User: The target is a bacterial transcription regulator PadR N-terminal domain-containing protein.

Target sequence: MAEDKGLQKSTATTLVLVVLLDGARHGYDIAREVERRSENRLMFSHGTLYPVLYALEKSGDLESCWEQPIGERKRRVYALTDSGRREAEKAIAEWREFSTAMSKVIGANGHEQPA

Starting minibinder: SESLRERFFRIFRRVRRRLPRSLYRRFLEIFESIFSSMVEELGPGNVTDDLLEEIAQSAEKEVEDEEQ

All structures and binding outcomes here are computed predictions, not measurements.

The binder's I30 rests against target H46, and its S37 hydrogen-bonds to the backbone of target G47. What does I30L/S37N do?

Model: Predicted binding is much weaker, so the starting design remains the baseline. The variant has no reliable placement on the target. Asparagine may be too large so close to the target backbone, but either replacement could be responsible.

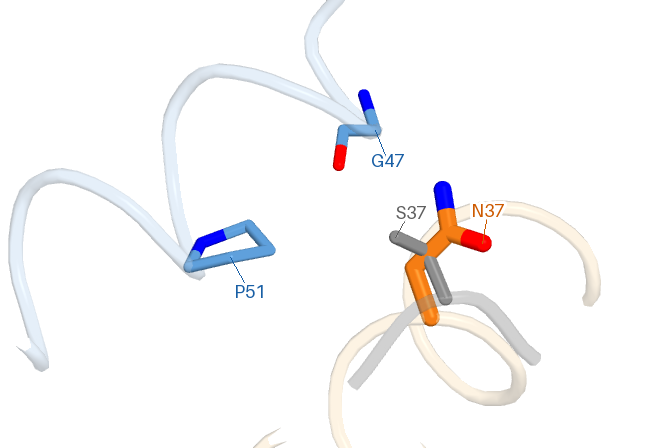
S37N near target G47 and P51, with the old side chain gray, the new one orange and target residues blue. Dashes in these pictures mark polar contacts in a single prediction; only those that persist from model to model count as bonds in the text.

User: Binder L42 touches target Y54, while binder E54 meets target Y50 and R76 and hydrogen-bonds to Y78. How does L42E/E54D fare?

Model: The modelled interaction gets weaker, and the baseline stays. E42 keeps Y54 and adds a salt bridge to target K58, but D54 loses Y50, and binder S37 loses its hydrogen bond. Putting a charge beside an aromatic ring may cost more than the bridge returns, though neither replacement is isolated.

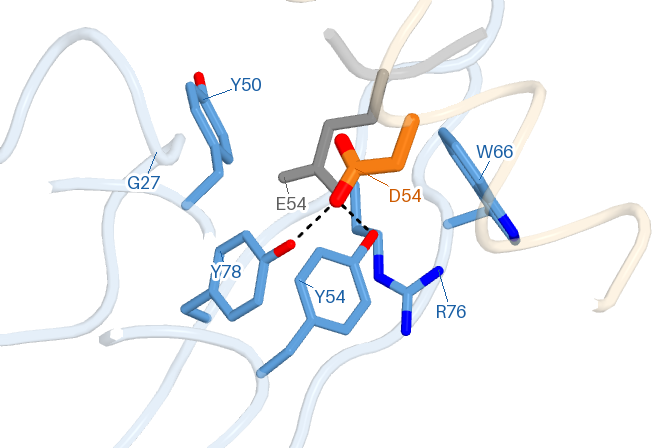
E54D among target Y50, R76 and Y78.

User: What about R18F/M38L? Binder R18 sits near the like charge of target R73, and M38 contacts target Y50, P51 and Y54.

Model: Predicted binding is stronger, and this variant becomes the baseline. F18 lies against R73, plausibly exchanging repulsion for a favorable pairing of ring and cation. L38 keeps Y50 and P51, while binder N46 picks up Y54. The gain cannot be assigned to either replacement alone.

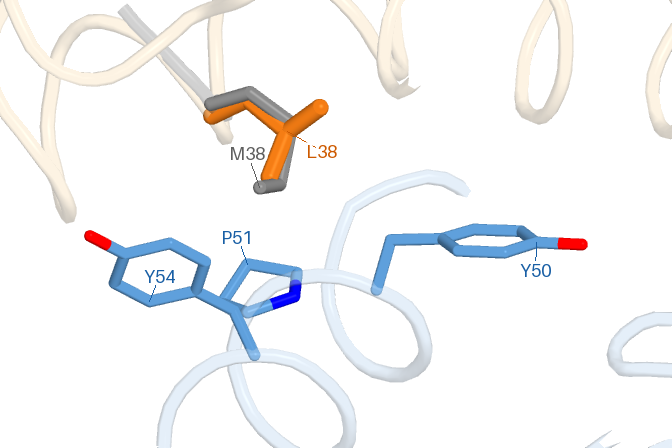
M38L beside target Y50, P51 and Y54.

User: Binder E62 touches target Y28 and hydrogen-bonds to H46. Binder D65 bonds to target Y28 and now pairs with R32. What happens with E62G/D65E?

Model: This weakens the modelled interaction and is dropped. E65 preserves the aspartate's contacts, but G62 loses H46 and only grazes Y28. Glycine is the likelier cause, since it removes a side chain and tends to loosen helices.

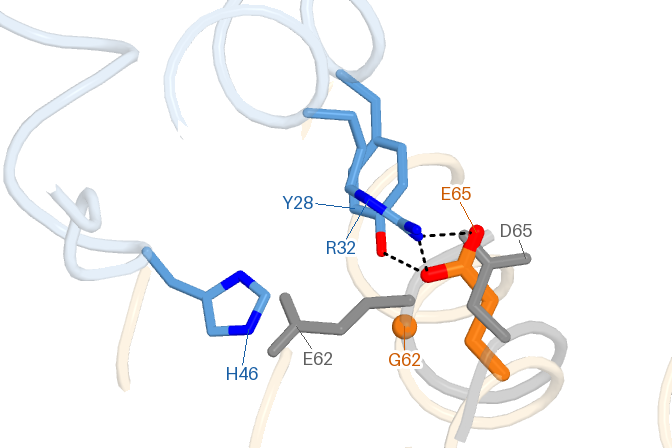
E62G/D65E with target Y28, R32 and H46.

User: And F18N/E53S, where F18 lies against target R73 and E53 against target W66?

Model: Predicted binding is weaker, leaving the baseline unchanged. N18 still reaches R73, but S53 makes no lasting contact, and binder N46 leaves target Y54. Serine may be too short to cover the tryptophan, although both replacements could contribute.

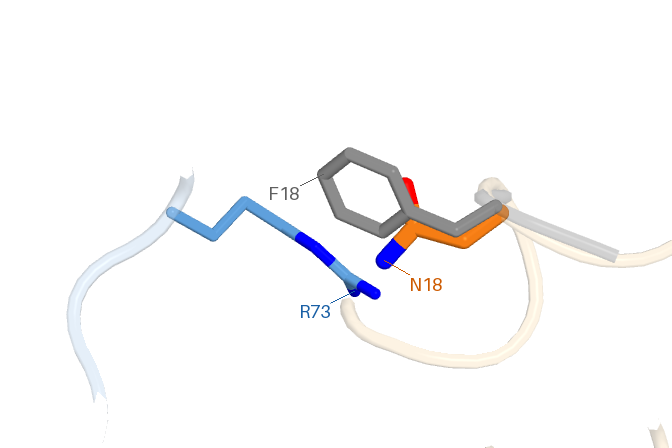
F18N next to target R73.

User: Binder S58 touches target Y28 and Y50, hydrogen-bonding to the latter. What does S58H give?

Model: The modelled interaction gets stronger, so S58H joins the baseline. Histidine keeps both partners and the hydrogen bond. Its ring probably fills the space by the tyrosines more fully while still offering a polar group.

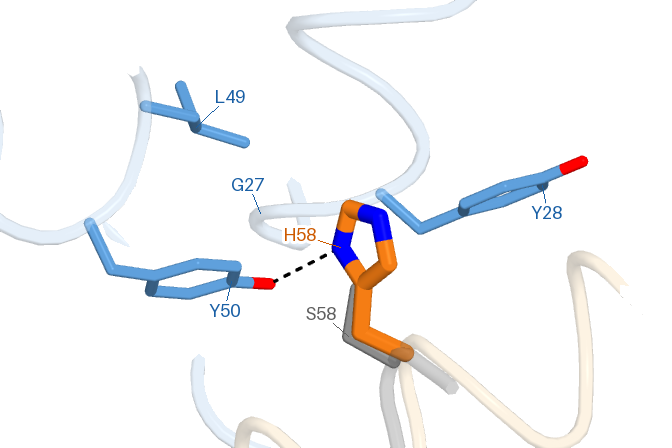
S58H beside target Y28 and Y50.

User: Binder E41 forms a salt bridge with target K9 and touches P51, and binder E53 meets target W66. How about E41W/E53D?

Model: Predicted binding is far weaker, and the variant is discarded. No dependable bound arrangement emerges, so contacts cannot explain it. Tryptophan may crowd the site, and aspartate is both shorter than glutamate and less suited to a helix.

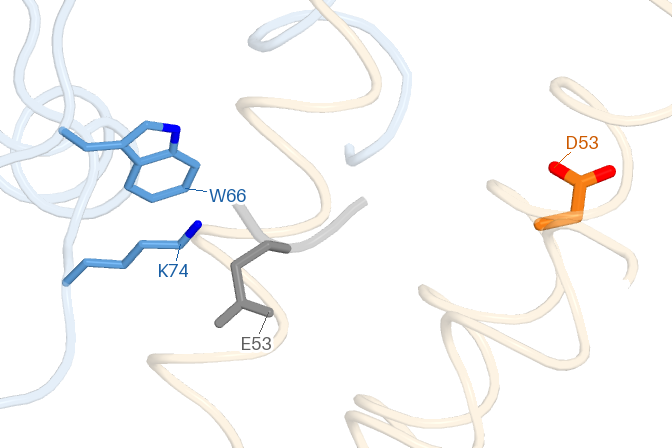
E53D near target W66 and K74, with the variant laid onto the baseline's pose.

User: Binder E62 lies against target Y28 and H46, with a hydrogen bond to the histidine. What does E62T do?

Model: The modelled interaction gets weaker, so E62 stays. Threonine only brushes those residues, and binder S33 also loses its bond to H46. As with glycine, the side chain seems to lack the necessary reach.

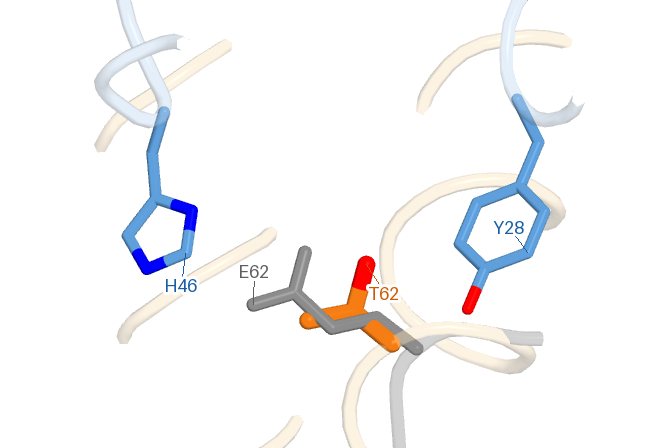
E62T facing target Y28 and H46.

User: What if E41, the partner of target K9 and P51, changes alone, as E41N?

Model: Predicted binding is about the same, and the baseline keeps E41. Asparagine still touches P51 and hydrogen-bonds to K9, suggesting that a neutral polar group can stand in for the salt bridge.

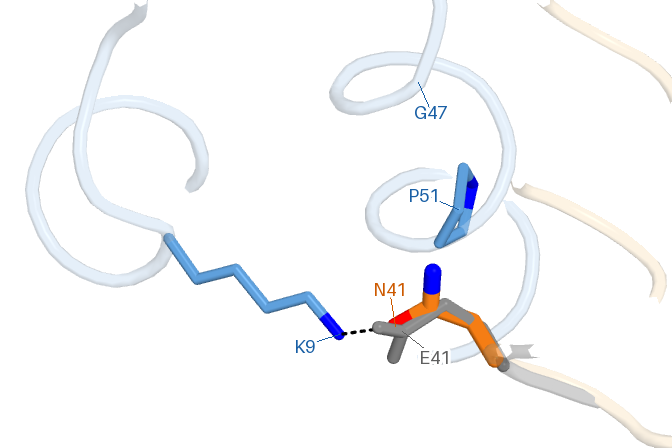
E41N with target K9, G47 and P51.

User: N46, in a binder loop, rests against target Y54. What comes of N46D?

Model: The modelled interaction is essentially unchanged, and N46 stays. Aspartate keeps the contact and adds a hydrogen bond to Y54, which may merely replace one to water.

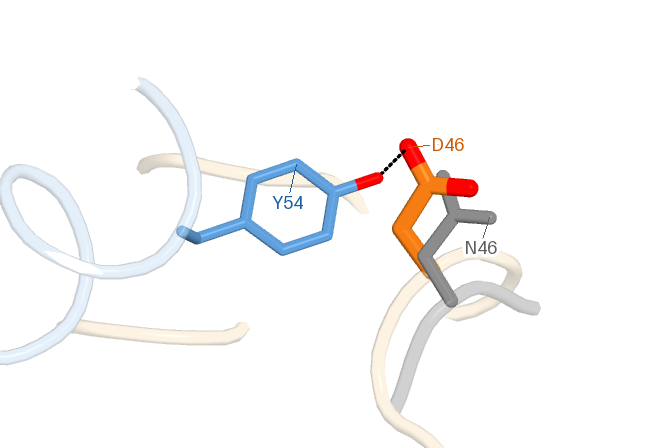
N46D beside target Y54.

User: Binder D50 hydrogen-bonds to target W66 and pairs with K74, and binder D65 does likewise with target Y28 and R32. What about D50G/D65G?

Model: Weaker predicted binding rules this variant out. G50 only skims target W66 and R76, and G65 has no steady partner. Lost polar contacts and a more flexible helix are both plausible causes.

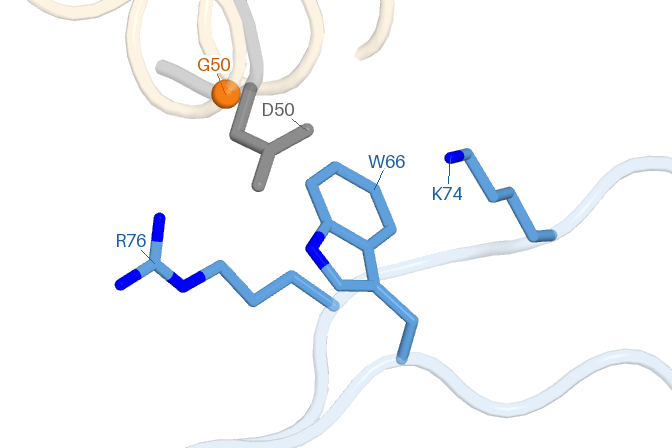
D50G near target W66, K74 and R76.

User: Binder F18 leans on target R73, and binder E60 forms a salt bridge with it. How does F18E/E60W compare?

Model: Predicted binding holds about level, so the baseline is kept. E18 has no stable contact, but W60 lies against R73, which also gains a hydrogen bond from binder Q57 and a salt bridge from binder E64. The arginine still has aromatic and acidic partners, which may explain the even trade.

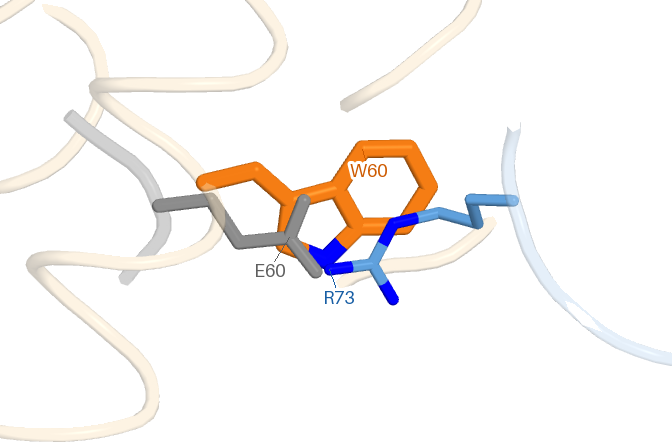
E60W next to target R73.

User: Binder H58 contacts target Y28 and hydrogen-bonds to Y50, while binder E60 pairs with target R73. What does H58F/E60I do?

Model: The modelled interaction gets weaker, and neither replacement is kept. F58 touches both tyrosines and also target G27, A31 and L49, but cannot form the hydrogen bond. I60 meets R73 without a salt bridge. The extra nonpolar contact apparently fails to repay one or both polar losses.

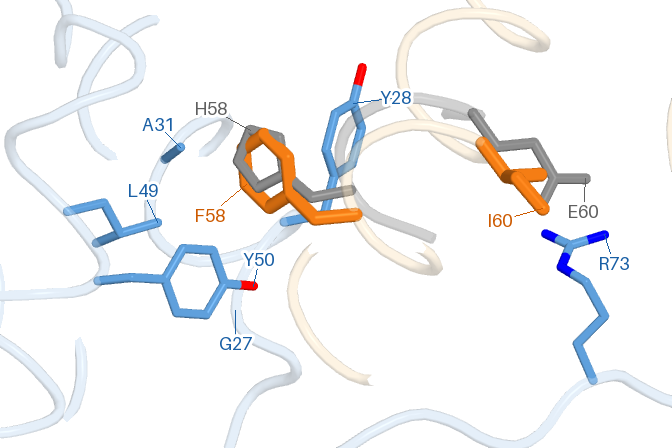
H58F/E60I among target G27, Y28, A31, L49, Y50 and R73.

User: And E53R/K61N? E53 touches target W66, and K61 touches target Y28.

Model: Predicted binding is much weaker, and the baseline stands. The binder shifts, with R53 finding no regular partner and N61 bonding to the backbone of target K74. Binder F18 also leaves target R73. A new positive charge may be unwelcome near this basic stretch of the target, though its effect is not isolated.

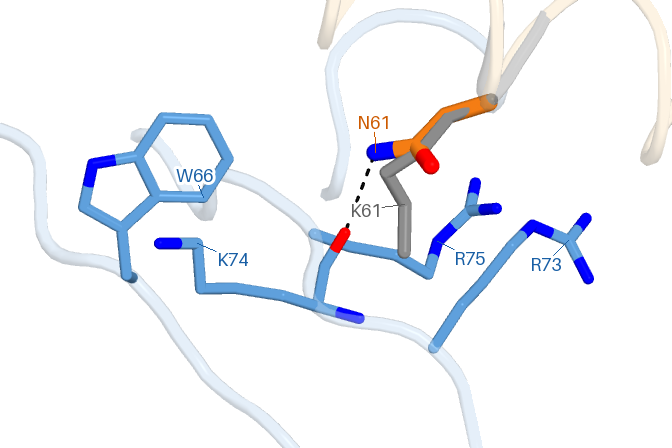
K61N near target W66, R73, K74 and R75, with the old binder laid onto the new pose.

User: Binder S37 sits against target G47, and binder I55 against target Y50. What follows from S37L/I55N?

Model: The modelled interaction weakens sharply, so both are dropped. The binder cannot be placed with confidence. Leucine may not fit where serine approaches the target so closely, while asparagine removes a hydrophobic neighbor of Y50.

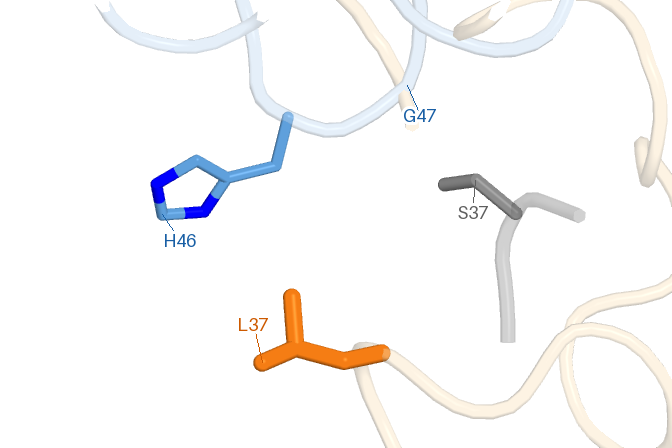
S37L by target H46 and G47, with the variant laid onto the baseline's pose.

User: Binder D50 engages target W66 and K74, and binder E60 engages target R73. How does D50E/E60K turn out?

Model: Predicted binding is far weaker, and the baseline is retained. The binder adopts a different pose in which neither new residue holds a contact. Lysine facing R73 could be repulsive, and the longer glutamate may also disturb the fit.

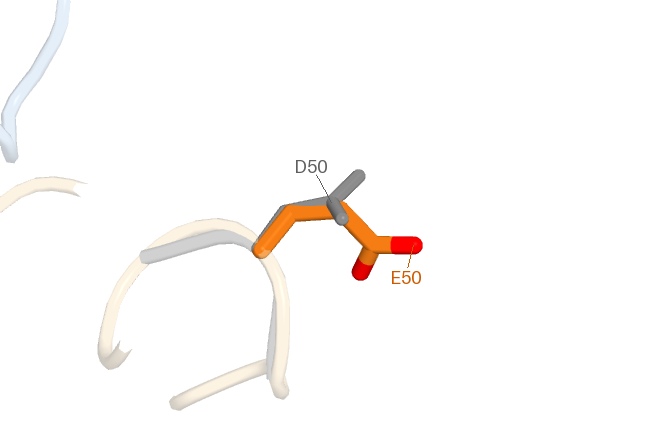
D50E with the old binder laid onto the new pose and no target residue close enough to draw.

User: What about combining E41N/E54D? E41 contacts target K9 and P51, and E54 currently lies against target Y50, R76 and Y78.

Model: The modelled interaction gets stronger, making this the baseline. N41 hydrogen-bonds to K9, and D54 bonds to Y78 while keeping Y50 and R76. Binder I34 regains target Y50 and binder S37 its bond to target G47, although binder D65 loses its salt bridge.

Since E41N alone changes little, D54 or the combination probably improves the seating. The earlier setback with E54D may therefore reflect L42E or the different baseline.

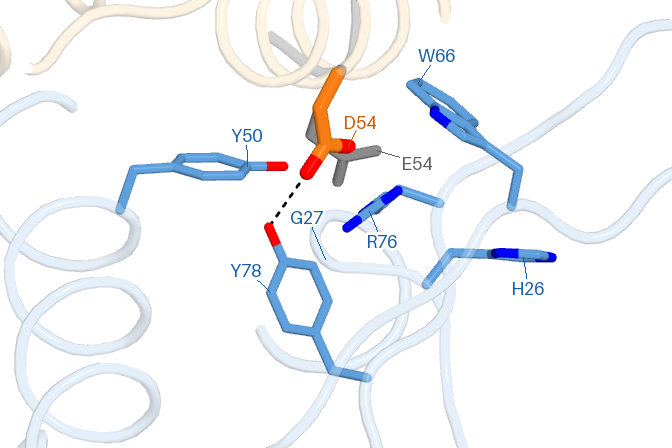
E54D among target Y50, W66, R76 and Y78.

User: Binder F18 touches target R73, and binder I55 touches target Y50. What does F18L/I55M do?

Model: Predicted binding is much weaker, so neither carries forward. Both residues keep their partners, and binder N41 loses its hydrogen bond to target K9. These contacts do not explain so large a drop.

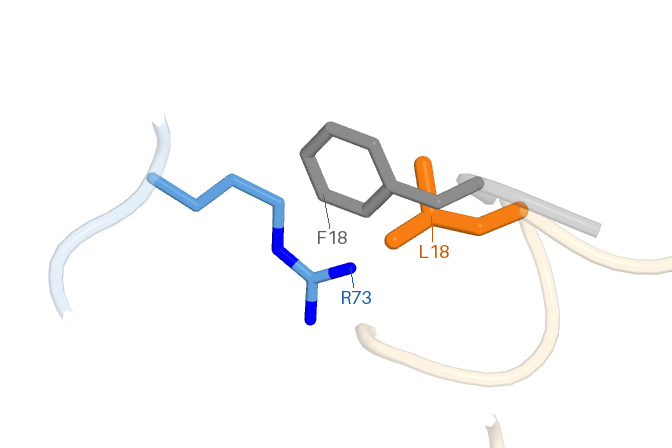
F18L beside target R73.

User: I34, in the binder's second helix, contacts target H46 and Y50. What about I34P?

Model: The modelled interaction becomes far weaker, and I34 stays. No trustworthy pose is found. Proline lacks the backbone NH that a helix needs, so it probably distorts this part of the binding face.

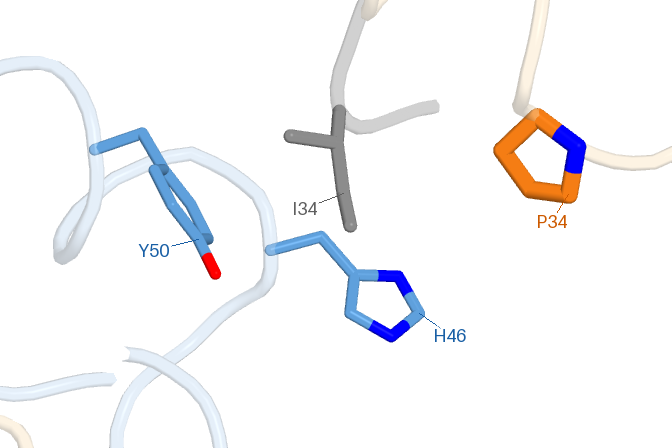
I34P near target H46 and Y50, with the variant laid onto the baseline's pose.

User: Which design is best overall?

Model: The baseline carrying R18F/M38L/E41N/E54D/S58H, whose predicted binding is far stronger than the starting design's and whose interface is confidently modelled.

Its sequence: SESLRERFFRIFRRVRRFLPRSLYRRFLEIFESIFSSLVENLGPGNVTDDLLEDIAQHAEKEVEDEEQ

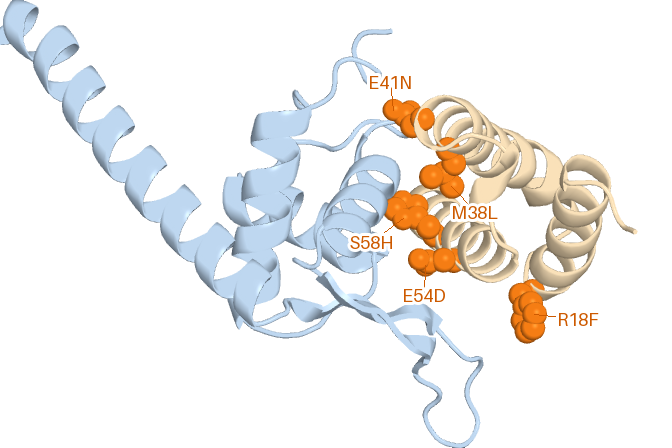
The final complex, with the target pale blue, the binder pale orange and side chains that differ from the start as orange spheres.

User: What does this target want from a binder?

Model: The predictions favor hydrophobic side chains around target Y50 and P51, supplied by binder I34, L38 and I55, and a ring that can hydrogen-bond at binder position 58. They also favor a long polar residue at binder 62, where glutamate reaches target H46.

Mostly on the evidence of paired replacements, they favor acidic binder residues at 50, 53, 54 and 60, facing target W66, Y78 and the nearby basic residues, plus an aromatic partner for target R73. Binder 37 seems best kept small, 41 accepts glutamate or asparagine for target K9, and an acid at 65 bonds to target Y28.

The predictions argue against proline or glycine in the contacting helices and, less certainly, against bulk at binder 37 or 41, replacing I55, and positive charge at binder 18, 53 or 60.